The target is a DUF211 domain-containing protein from a Thorarchaeota archaeon, possibly a single domain of it.

Target sequence: MGNESLPHGIRRIVLDVLKPHSPRLTDLALMLTRDERVNGLNISLKEVDQNTESITIYIEGDDLSYDSIKEILEQAGAVIHSIDQVVAGRRFVEEVKIQPENS

Starting antibody Fv, numbered sequentially along each chain: VH: EVQLQQSGTVLARPGASVKMSCKASGYTSDRSMTHWVKQRPGQGLEWIGTISPYIDYVSYNQKFKGKAKLTAVTSASTAYMEVSSLTNEDSAVYYCTRDVSGISNRMAYWGQGTSVTVSS VL: DVLMTQTPLSLPVSLGDQASISCRSSQSLLFDGINLFLEWYLQKPGQSPKLLIYKVSNRFSGVPDRFSGSGSGTDFTLKISRVEAEDLGVYYCFQGLGSKTFGGGTKLEIK

A model of the two together, with the target as the first chain:
Amino acid sequence: MGNESLPHGIRRIVLDVLKPHSPRLTDLALMLTRDERVNGLNISLKEVDQNTESITIYIEGDDLSYDSIKEILEQAGAVIHSIDQVVAGRRFVEEVKIQPENS
Amino acid sequence: EVQLQQSGTVLARPGASVKMSCKASGYTSDRSMTHWVKQRPGQGLEWIGTISPYIDYVSYNQKFKGKAKLTAVTSASTAYMEVSSLTNEDSAVYYCTRDVSGISNRMAYWGQGTSVTVSS
Amino acid sequence: DVLMTQTPLSLPVSLGDQASISCRSSQSLLFDGINLFLEWYLQKPGQSPKLLIYKVSNRFSGVPDRFSGSGSGTDFTLKISRVEAEDLGVYYCFQGLGSKTFGGGTKLEIK
């Protein structure tokens, strides 16, 4: 019998999301924490248009469910534009930064 | 099989409020949302709002903000809508409907409607 | 808000005819290129509405294959390849992006 649950599965998802002006970012953050597999998140506002807001959501957890996160976002009226990053497995493999050309 | 049972016909006076109910039976999910739709006699369908108990959020059609109030008692599988300051314009059939579990905007299950008549 | 305009308002047909109902949105429902929240509902006389089509073209369970949906962006169409008596009623398109909106309805009737 297994003695302890090691972190596994999807550990980080980074989402590019479009949402209406309501709910507020703070409300949306709390809604996402309704999923118990979410250990933490960070929401960054990228752009505000007349009817919508473009945001980036950084989510870390243990065996994250994309479908559960998507459901919460959709119930809040938000839509996922793209999945920008996924980190899975027991060890975090950090993003390798692609160095831009020197200016 | 999900079935939605709505409360009975209401006859009301102008200026009063009415609170109607929508009880779900059969398999239900605490993640399901309940939508409310208005239909005046001989007219089309109009979305009033949606209640999402799982995320504790209510979305309203702007036209109905302050007019309709959506609540739910999840342990009783019952959603409620209160319509206040009634006028003749509020005389209508009010439907509740639920999405397929976890799939928003598929209003697959509909109640029978609650008829509200506001006497002049 | 997204306005949904249906044409025609009334569509008289003979049984066995093909019927075509148009729905136009005031802004693109091709939200982010990935999600389309366009649906079709049928309301028969004296009944609650029933879901026919979701995500533009997917038939809901139990819906006959003579119903088909198509379109993208702002222009959407529901087609009935061979109208039967049970198809009569009022058809509504519906968009679920943000504030949800029904079209004005199209009455399919015999004549």
């Amino acid at each position: 019998m297994g003695n302890e649950s090691l972190p596994h599965g999807i550990r980080r998802i980074v989402l590019d999301v479009l949402k209406p002006h309501s709910p507020r970012l703070t409300d949306l953050a709390l809604m996402l924490t309704r999923d118990e597999r979410v250990n933490g998140l960070n929401i960054s506002l990228k752009e505000v248009d007349q009817n919508t807001e473009s945001i980036t959501i950084y989510i870390e957890g243990d065996d994250l469910s994309y479908d559960s996160i998507k459901e919460i976002l959709e119930q809040a009226g938000a839509v996922i534009h793209s999945i920008d990053q996924v980190v899975a497995g027991r060890r975090f493999v950090e993003e390798v930064k692609i160095q831009p050309e020197n200016s | 099989e999900v079935q939605l049972q709505q409360s009975g016909t209401v006859l009301a006076r102008p200026g009063a409020s009415v609170k109607m109910s929508c009880k779900a039976s059969g398999y239900t999910s605490d993640r399901s949302m309940t939508h409310w739709v208005k239909q005046r006699p001989g007219q089309g369908l109009e979305w009033i709002g949606t209640i999402s108990p799982y995320i504790d959020y209510v979305s309203y059609n702007q036209k109905f903000k302050g007019k309709a109030k959506l609540t739910a008692v999840t342990s009783a599988s019952t959603a409620y809508m209160e319509v206040s300051s009634l006028t003749n314009e509020d005389s209508a059939v009010y439907y509740c409907t639920r999405d397929v579990s976890g799939i928003s905007n598929r209003m697959a299950y509909w109640g029978q409607g609650t008829s509200v008549t506001v006497s002049s | 808000d997204v306005l949904m305009t249906q044409t025609p308002l009334s569509l008289p047909v003979s049984l066995g005819d093909q019927a075509s109902i148009s729905c136009r949105s005031s802004q693109s429902l091709l939200f982010d290129g990935i999600n389309l929240f366009l649906e079709w509902y049928l309301q028969k006389p004296g009944q609650s509405p029933k879901l026919l089509i979701y995500k533009v073209s997917n038939r809901f369970s139990g819906v006959p294959d003579r119903f088909s949906g198509s379109g993208s962006g702002t222009d959407f169409t529901l087609k009935i390849s061979r109208v039967e008596a049970e198809d009569l009623g009022v058809y509504y398109c519906f968009q679920g992006l943000g504030s949800k909106t029904f079209g004005g309805g199209t009455k399919l009737e015999i004549k």

Nothing here is measured in a laboratory; structures and outcomes alike are computed predictions.

## Round 1: Heavy-chain position 52

The heavy-chain S52H mutant looks like a large step backward in prediction. In the parent, the best design so far, this CDR-H2 serine rests against Q75 on a target helix. The mutant cannot be placed reliably on the target, so its contacts are unknown, but an imidazole ring may be too bulky for the space.

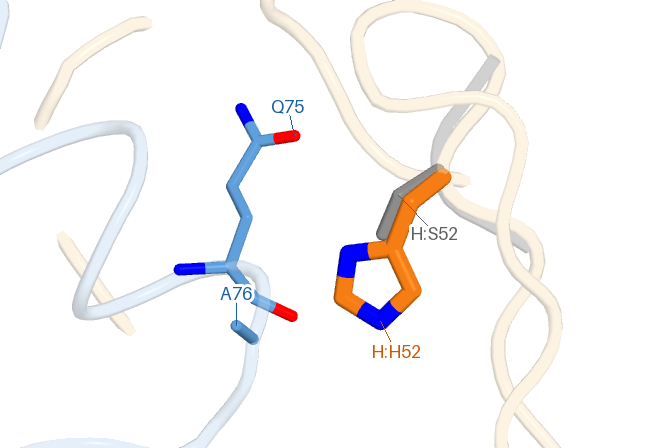
Heavy-chain S52H, laid onto the parent's pose near target Q75 and A76, with the old side chain gray, the new one orange and target residues blue. Only one of the repeated predictions is pictured each time, with dashes for its possible hydrogen bonds; only those that persist from model to model count as bonds in the text.

## Round 2: Aromatic substitutions

Combining heavy-chain R31Y and S104Y with light-chain F31W and N35Y brings a large predicted loss in affinity. The parent's heavy-chain R31, in CDR-H1, forms a salt bridge with target E71, a hydrogen bond to S68 and a backbone hydrogen bond to Q75. Tyrosine cannot supply that charge. Light-chain F31, which lies against target L18 and V79, grows at the same time, and without a dependable pose the causes cannot be separated.

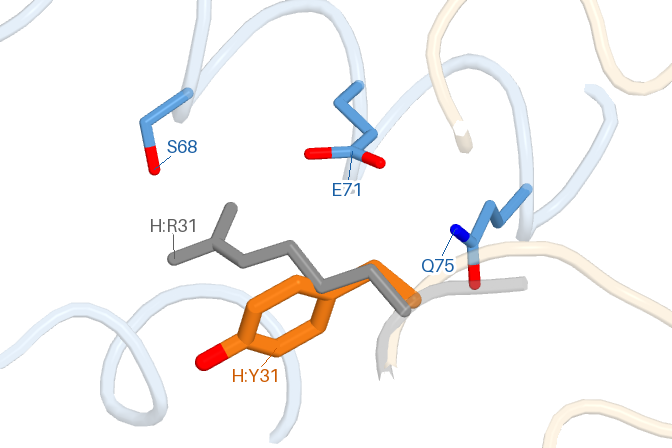
Heavy-chain R31Y, laid onto the parent's pose near target S68, E71 and Q75.

## Round 3: Two CDR-H2 positions

For the heavy-chain S52N and Y57A variant, predicted affinity relative to the parent falls steeply. Y57 hydrogen-bonds to target S22 and covers P23 and M31, and alanine has neither the hydroxyl nor the ring to do so. Asparagine might also crowd target Q75. No convincing complex emerges, and either mutation could be responsible.

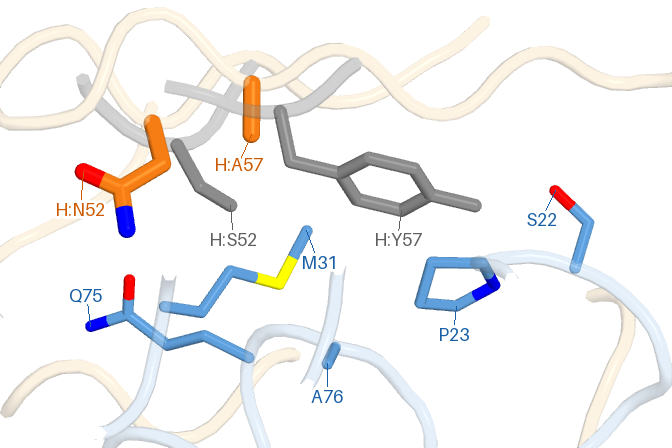
Heavy-chain Y57A and S52N, laid onto the parent's pose near target S22, P23, M31, Q75 and A76.

## Round 4: The interface margins

The mutant carrying heavy-chain D56T and G102F with light-chain I34A and L97N is predicted to be a major setback. The original residues only graze the target, at R34, E71, I80/H81 and V79 respectively, so lost contacts hardly explain why the pose becomes uncertain. One possibility is that replacing glycine with phenylalanine restricts or crowds CDR-H3.

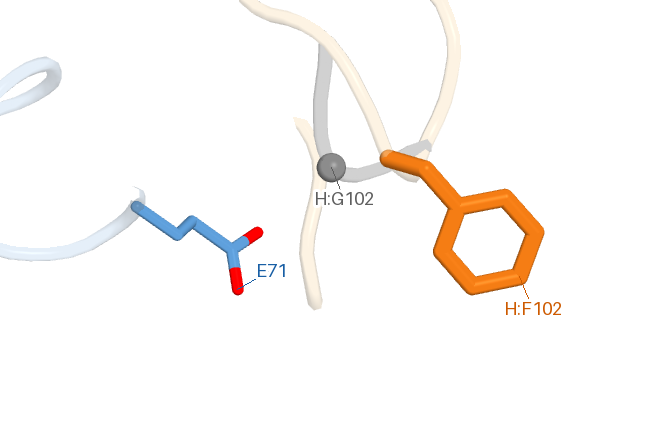
Heavy-chain G102F, laid onto the parent's pose near target E71.

## Round 5: Two hydrophobic positions

Pairing heavy-chain I55K with light-chain F31T gives a severe loss in computed affinity. I55 nestles among target M31, I72, Q75 and A76, a largely nonpolar helical surface where a charge would probably be costly. Threonine meanwhile removes the ring that meets target L18 and V79. Both hydrophobic contacts are plausibly weakened, although the model settles on no pose that would show it.

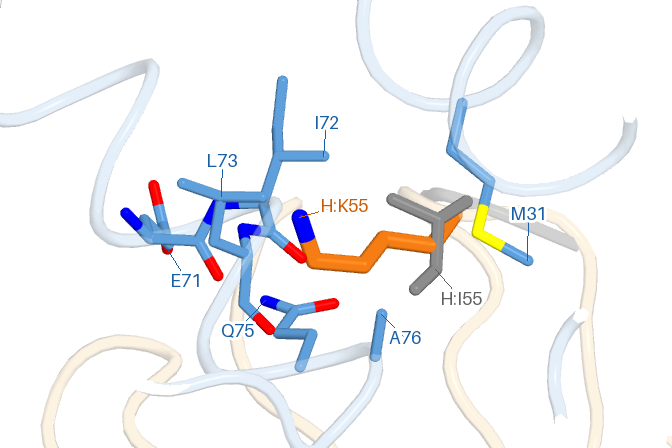
Heavy-chain I55K, laid onto the parent's pose near target M31, I72, Q75 and A76.

## Round 6: Basic and polar substitutions

With heavy-chain R31K and Y57R and light-chain D32R and I34N, expected affinity drops far below the parent's. One new arginine replaces the ring on target P23 and M31, and the other replaces an aspartate hydrogen-bonded to target H81. The added positive charge may suit these sites poorly, but the arrangement is unresolved and no mutation is isolated.

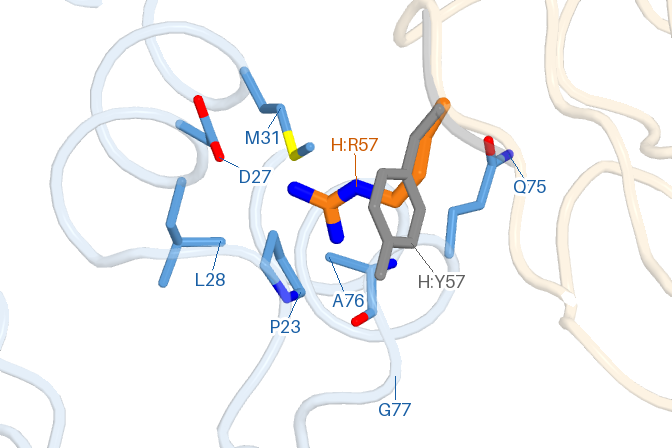
Heavy-chain Y57R, laid onto the parent's pose near target P23, D27 and M31.

## Round 7: Aliphatic substitutions

The heavy-chain R31L and light-chain N35M mutant appears much worse in prediction, and its placement is unreliable. Leucine can neither pair with target E71 nor hydrogen-bond through its side chain to S68. Because light-chain N35 has no persistent target contact, the missing arginine is the likelier cause.

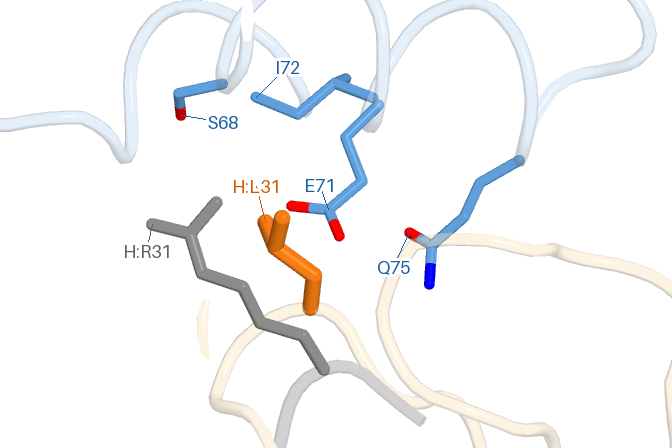
Heavy-chain R31L with target S68, E71, I72 and Q75.

## Round 8: Heavy-chain position 31

Heavy-chain R31K, assessed alone, shows a clear predicted loss in affinity. Lysine retains the positive charge, yet the complex is no longer modelled with confidence. Charge therefore seems insufficient: arginine's longer reach and flat guanidinium group may be what lets it engage target E71 and S68 together.

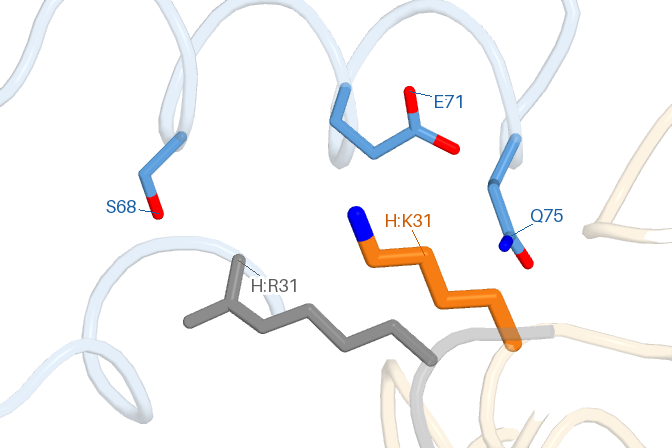
Heavy-chain R31K with target S68, E71 and Q75.

## Round 9: Four polar substitutions

For the variant with heavy-chain R31H and G102T and light-chain N35S and L97H, predicted affinity falls sharply. Histidine is shorter than arginine and mostly neutral, making it an unlikely salt-bridge partner for target E71. The other positions make little or no contact but may still contribute. As with every preceding replacement of heavy-chain R31, no trustworthy pose results.

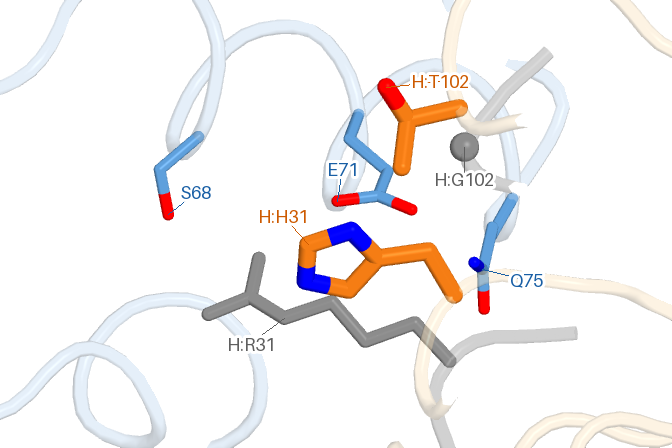
Heavy-chain R31H and G102T, laid onto the parent's pose near target S68, E71 and Q75.

## Round 10: Heavy-chain position 104

The heavy-chain S104R mutant looks like a substantial step backward in prediction. This CDR-H3 serine brushes target E74, so arginine might seem a natural partner, but the model finds no firm placement for the mutant. The contacts do not explain this; limited room is a possibility, consistent with the earlier variant containing tyrosine here.

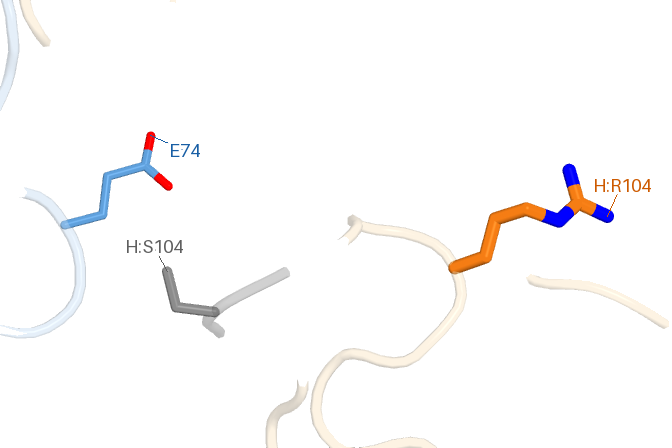
Heavy-chain S104R, laid onto the parent's pose near target E74.

## Round 11: Neighbors in CDR-L1

Light-chain F31Y with D32G yields a predicted gain in affinity. Y31 keeps the ring's contacts with target L18 and V79 and adds H81, while G32 gives up the aspartate's hydrogen bond and only skims H81. Elsewhere, light-chain Q27 gains a hydrogen bond to target N51, and light-chain F37 settles against V79. Glycine's flexibility may let the loop fit the target's strands better, although neither mutation can be credited alone. Both are carried forward.

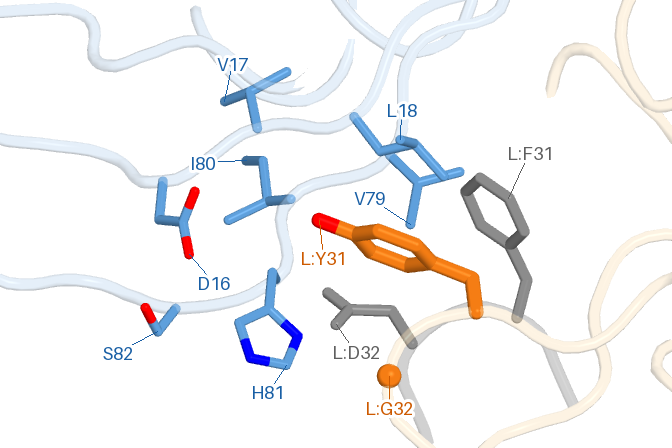
Light-chain F31Y and D32G with target L18, V79, H81 and their neighbors.

## Round 12: Light-chain position 97

For light-chain L97F, computed affinity relative to the new parent rises. The CDR-L3 leucine makes only marginal contact with target T52, whereas phenylalanine lies against K19, P20 and T52. Its broad ring probably complements the proline and the nonpolar parts of the lysine and threonine, outweighing the contact that light-chain Y31 loses with target L18. F97 joins the parent.

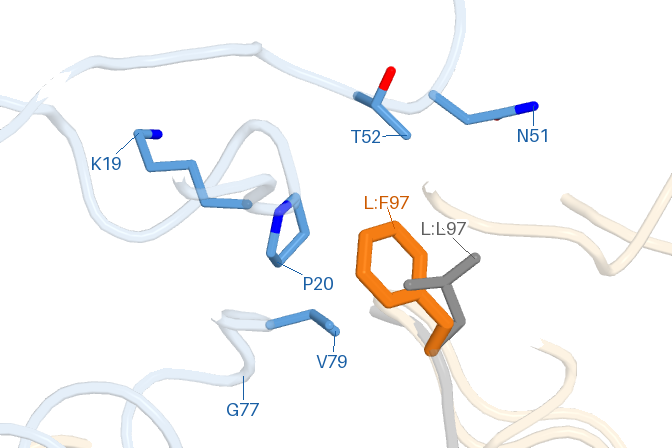
Light-chain L97F with target K19, P20, N51, T52, G77 and V79.

## Round 13: CDR-H1, CDR-H3 and CDR-L1

The mutant combining heavy-chain M33Q, I103L and R106I with light-chain N35D looks like an improvement in prediction. Like methionine, Q33 lies against target Q75, but its amide adds a hydrogen bond to that residue's backbone. Heavy-chain position 103 loses a faint contact with target E74, and the other two positions have no lasting contact before or after. The new bond is the most visible explanation, though indirect effects remain possible. All four mutations are retained.

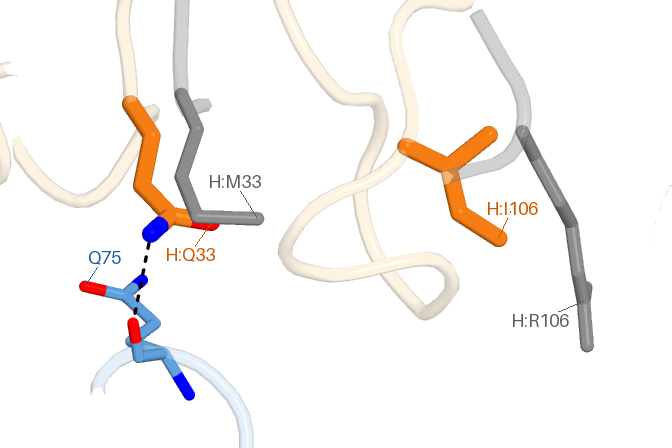
Heavy-chain M33Q and R106I, with target Q75.

## Round 14: CDR-H2 and CDR-L3

Heavy-chain S52N and D56E with light-chain F97L and G98S produce a large predicted loss in affinity, with no dependable pose. The reversion removes the ring that was favored over target K19, P20 and T52. Heavy-chain D56 now forms a salt bridge with target R34, which the longer glutamate might misalign. Heavy-chain S52 and light-chain G98, close to target Q75 and P20 respectively, also grow, so the loss may have several sources.

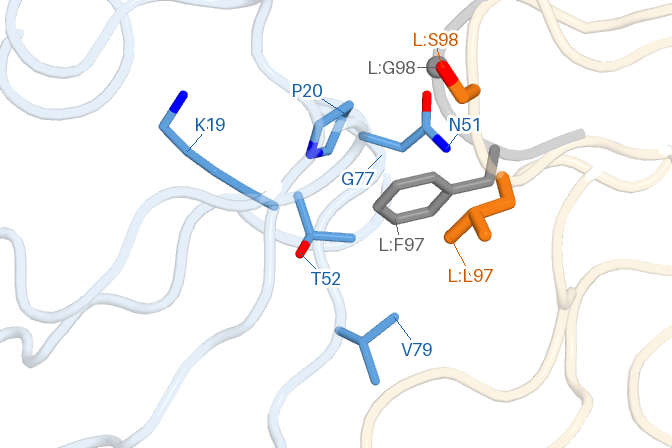
Light-chain F97L and G98S, laid onto the parent's pose near target K19, P20 and T52.

## Round 15: Light-chain position 60

For light-chain F60Y, predicted affinity stays about level. Neither residue at this CDR-L2 position makes sustained contact with the target, so the added hydroxyl presumably has nothing there to engage. The parent is kept.

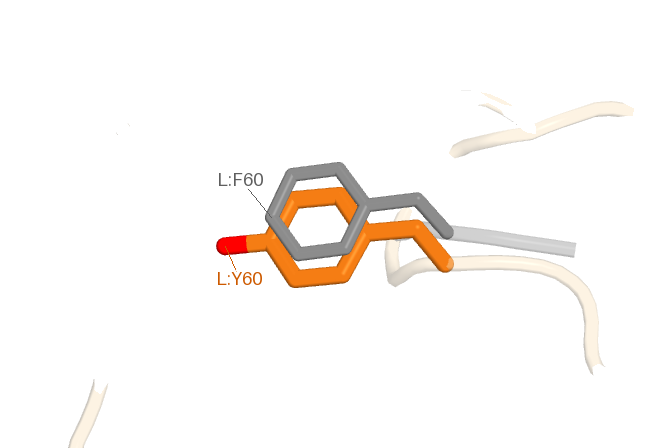
Light-chain F60Y, with no target residue close enough to be drawn.

## What the predictions favor

The best design is that of round 13, which is confidently modelled and predicted to bind far better than the start. It carries heavy-chain M33Q, I103L and R106I and light-chain F31Y, D32G, N35D and L97F.

Final sequence: VH: EVQLQQSGTVLARPGASVKMSCKASGYTSDRSQTHWVKQRPGQGLEWIGTISPYIDYVSYNQKFKGKAKLTAVTSASTAYMEVSSLTNEDSAVYYCTRDVSGLSNIMAYWGQGTSVTVSS VL: DVLMTQTPLSLPVSLGDQASISCRSSQSLLYGGIDLFLEWYLQKPGQSPKLLIYKVSNRFSGVPDRFSGSGSGTDFTLKISRVEAEDLGVYYCFQGFGSKTFGGGTKLEIK

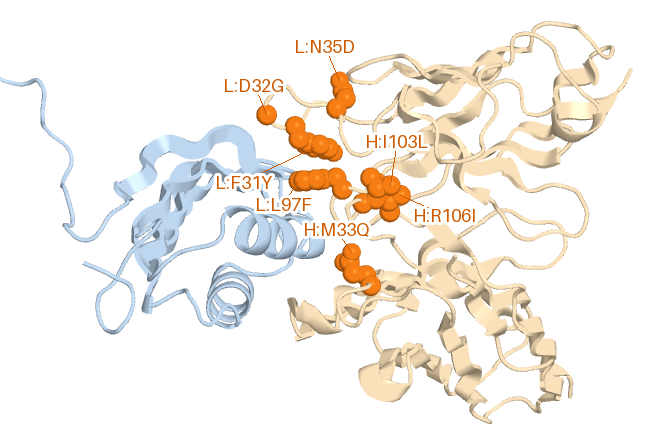
The final complex, with the target pale blue, the binder pale orange and side chains that differ from the start as orange spheres.

On the target's helices, the predictions favor nonpolar packing bordered by specific polar partners. Heavy-chain I55 covers target M31, I72, Q75 and A76, flanked by Y54 on E71, I72 and Q75 and Y57 on P23 and M31. Heavy-chain R31 pairs with target E71, D56 pairs with R34, and the Q33 amide reaches the Q75 backbone.

On the strands and adjoining loops, they favor light-chain aromatics: F97 over target K19, P20 and T52, F37 beside L36 on V79, and Y31, which ends up against T52. Light-chain Q27 hydrogen-bonds to target N51, and H81 needs no acidic partner, since the backbone of light-chain G32 bonds to it in the final model.

The predictions argue most directly against replacing heavy-chain R31, even with lysine, and against bulky residues at heavy-chain positions 52 and 104. Less certainly, because these mutations appear only in combination, they disfavor charge at heavy-chain position 55 and the loss of the rings at heavy-chain position 57 and light-chain position 31.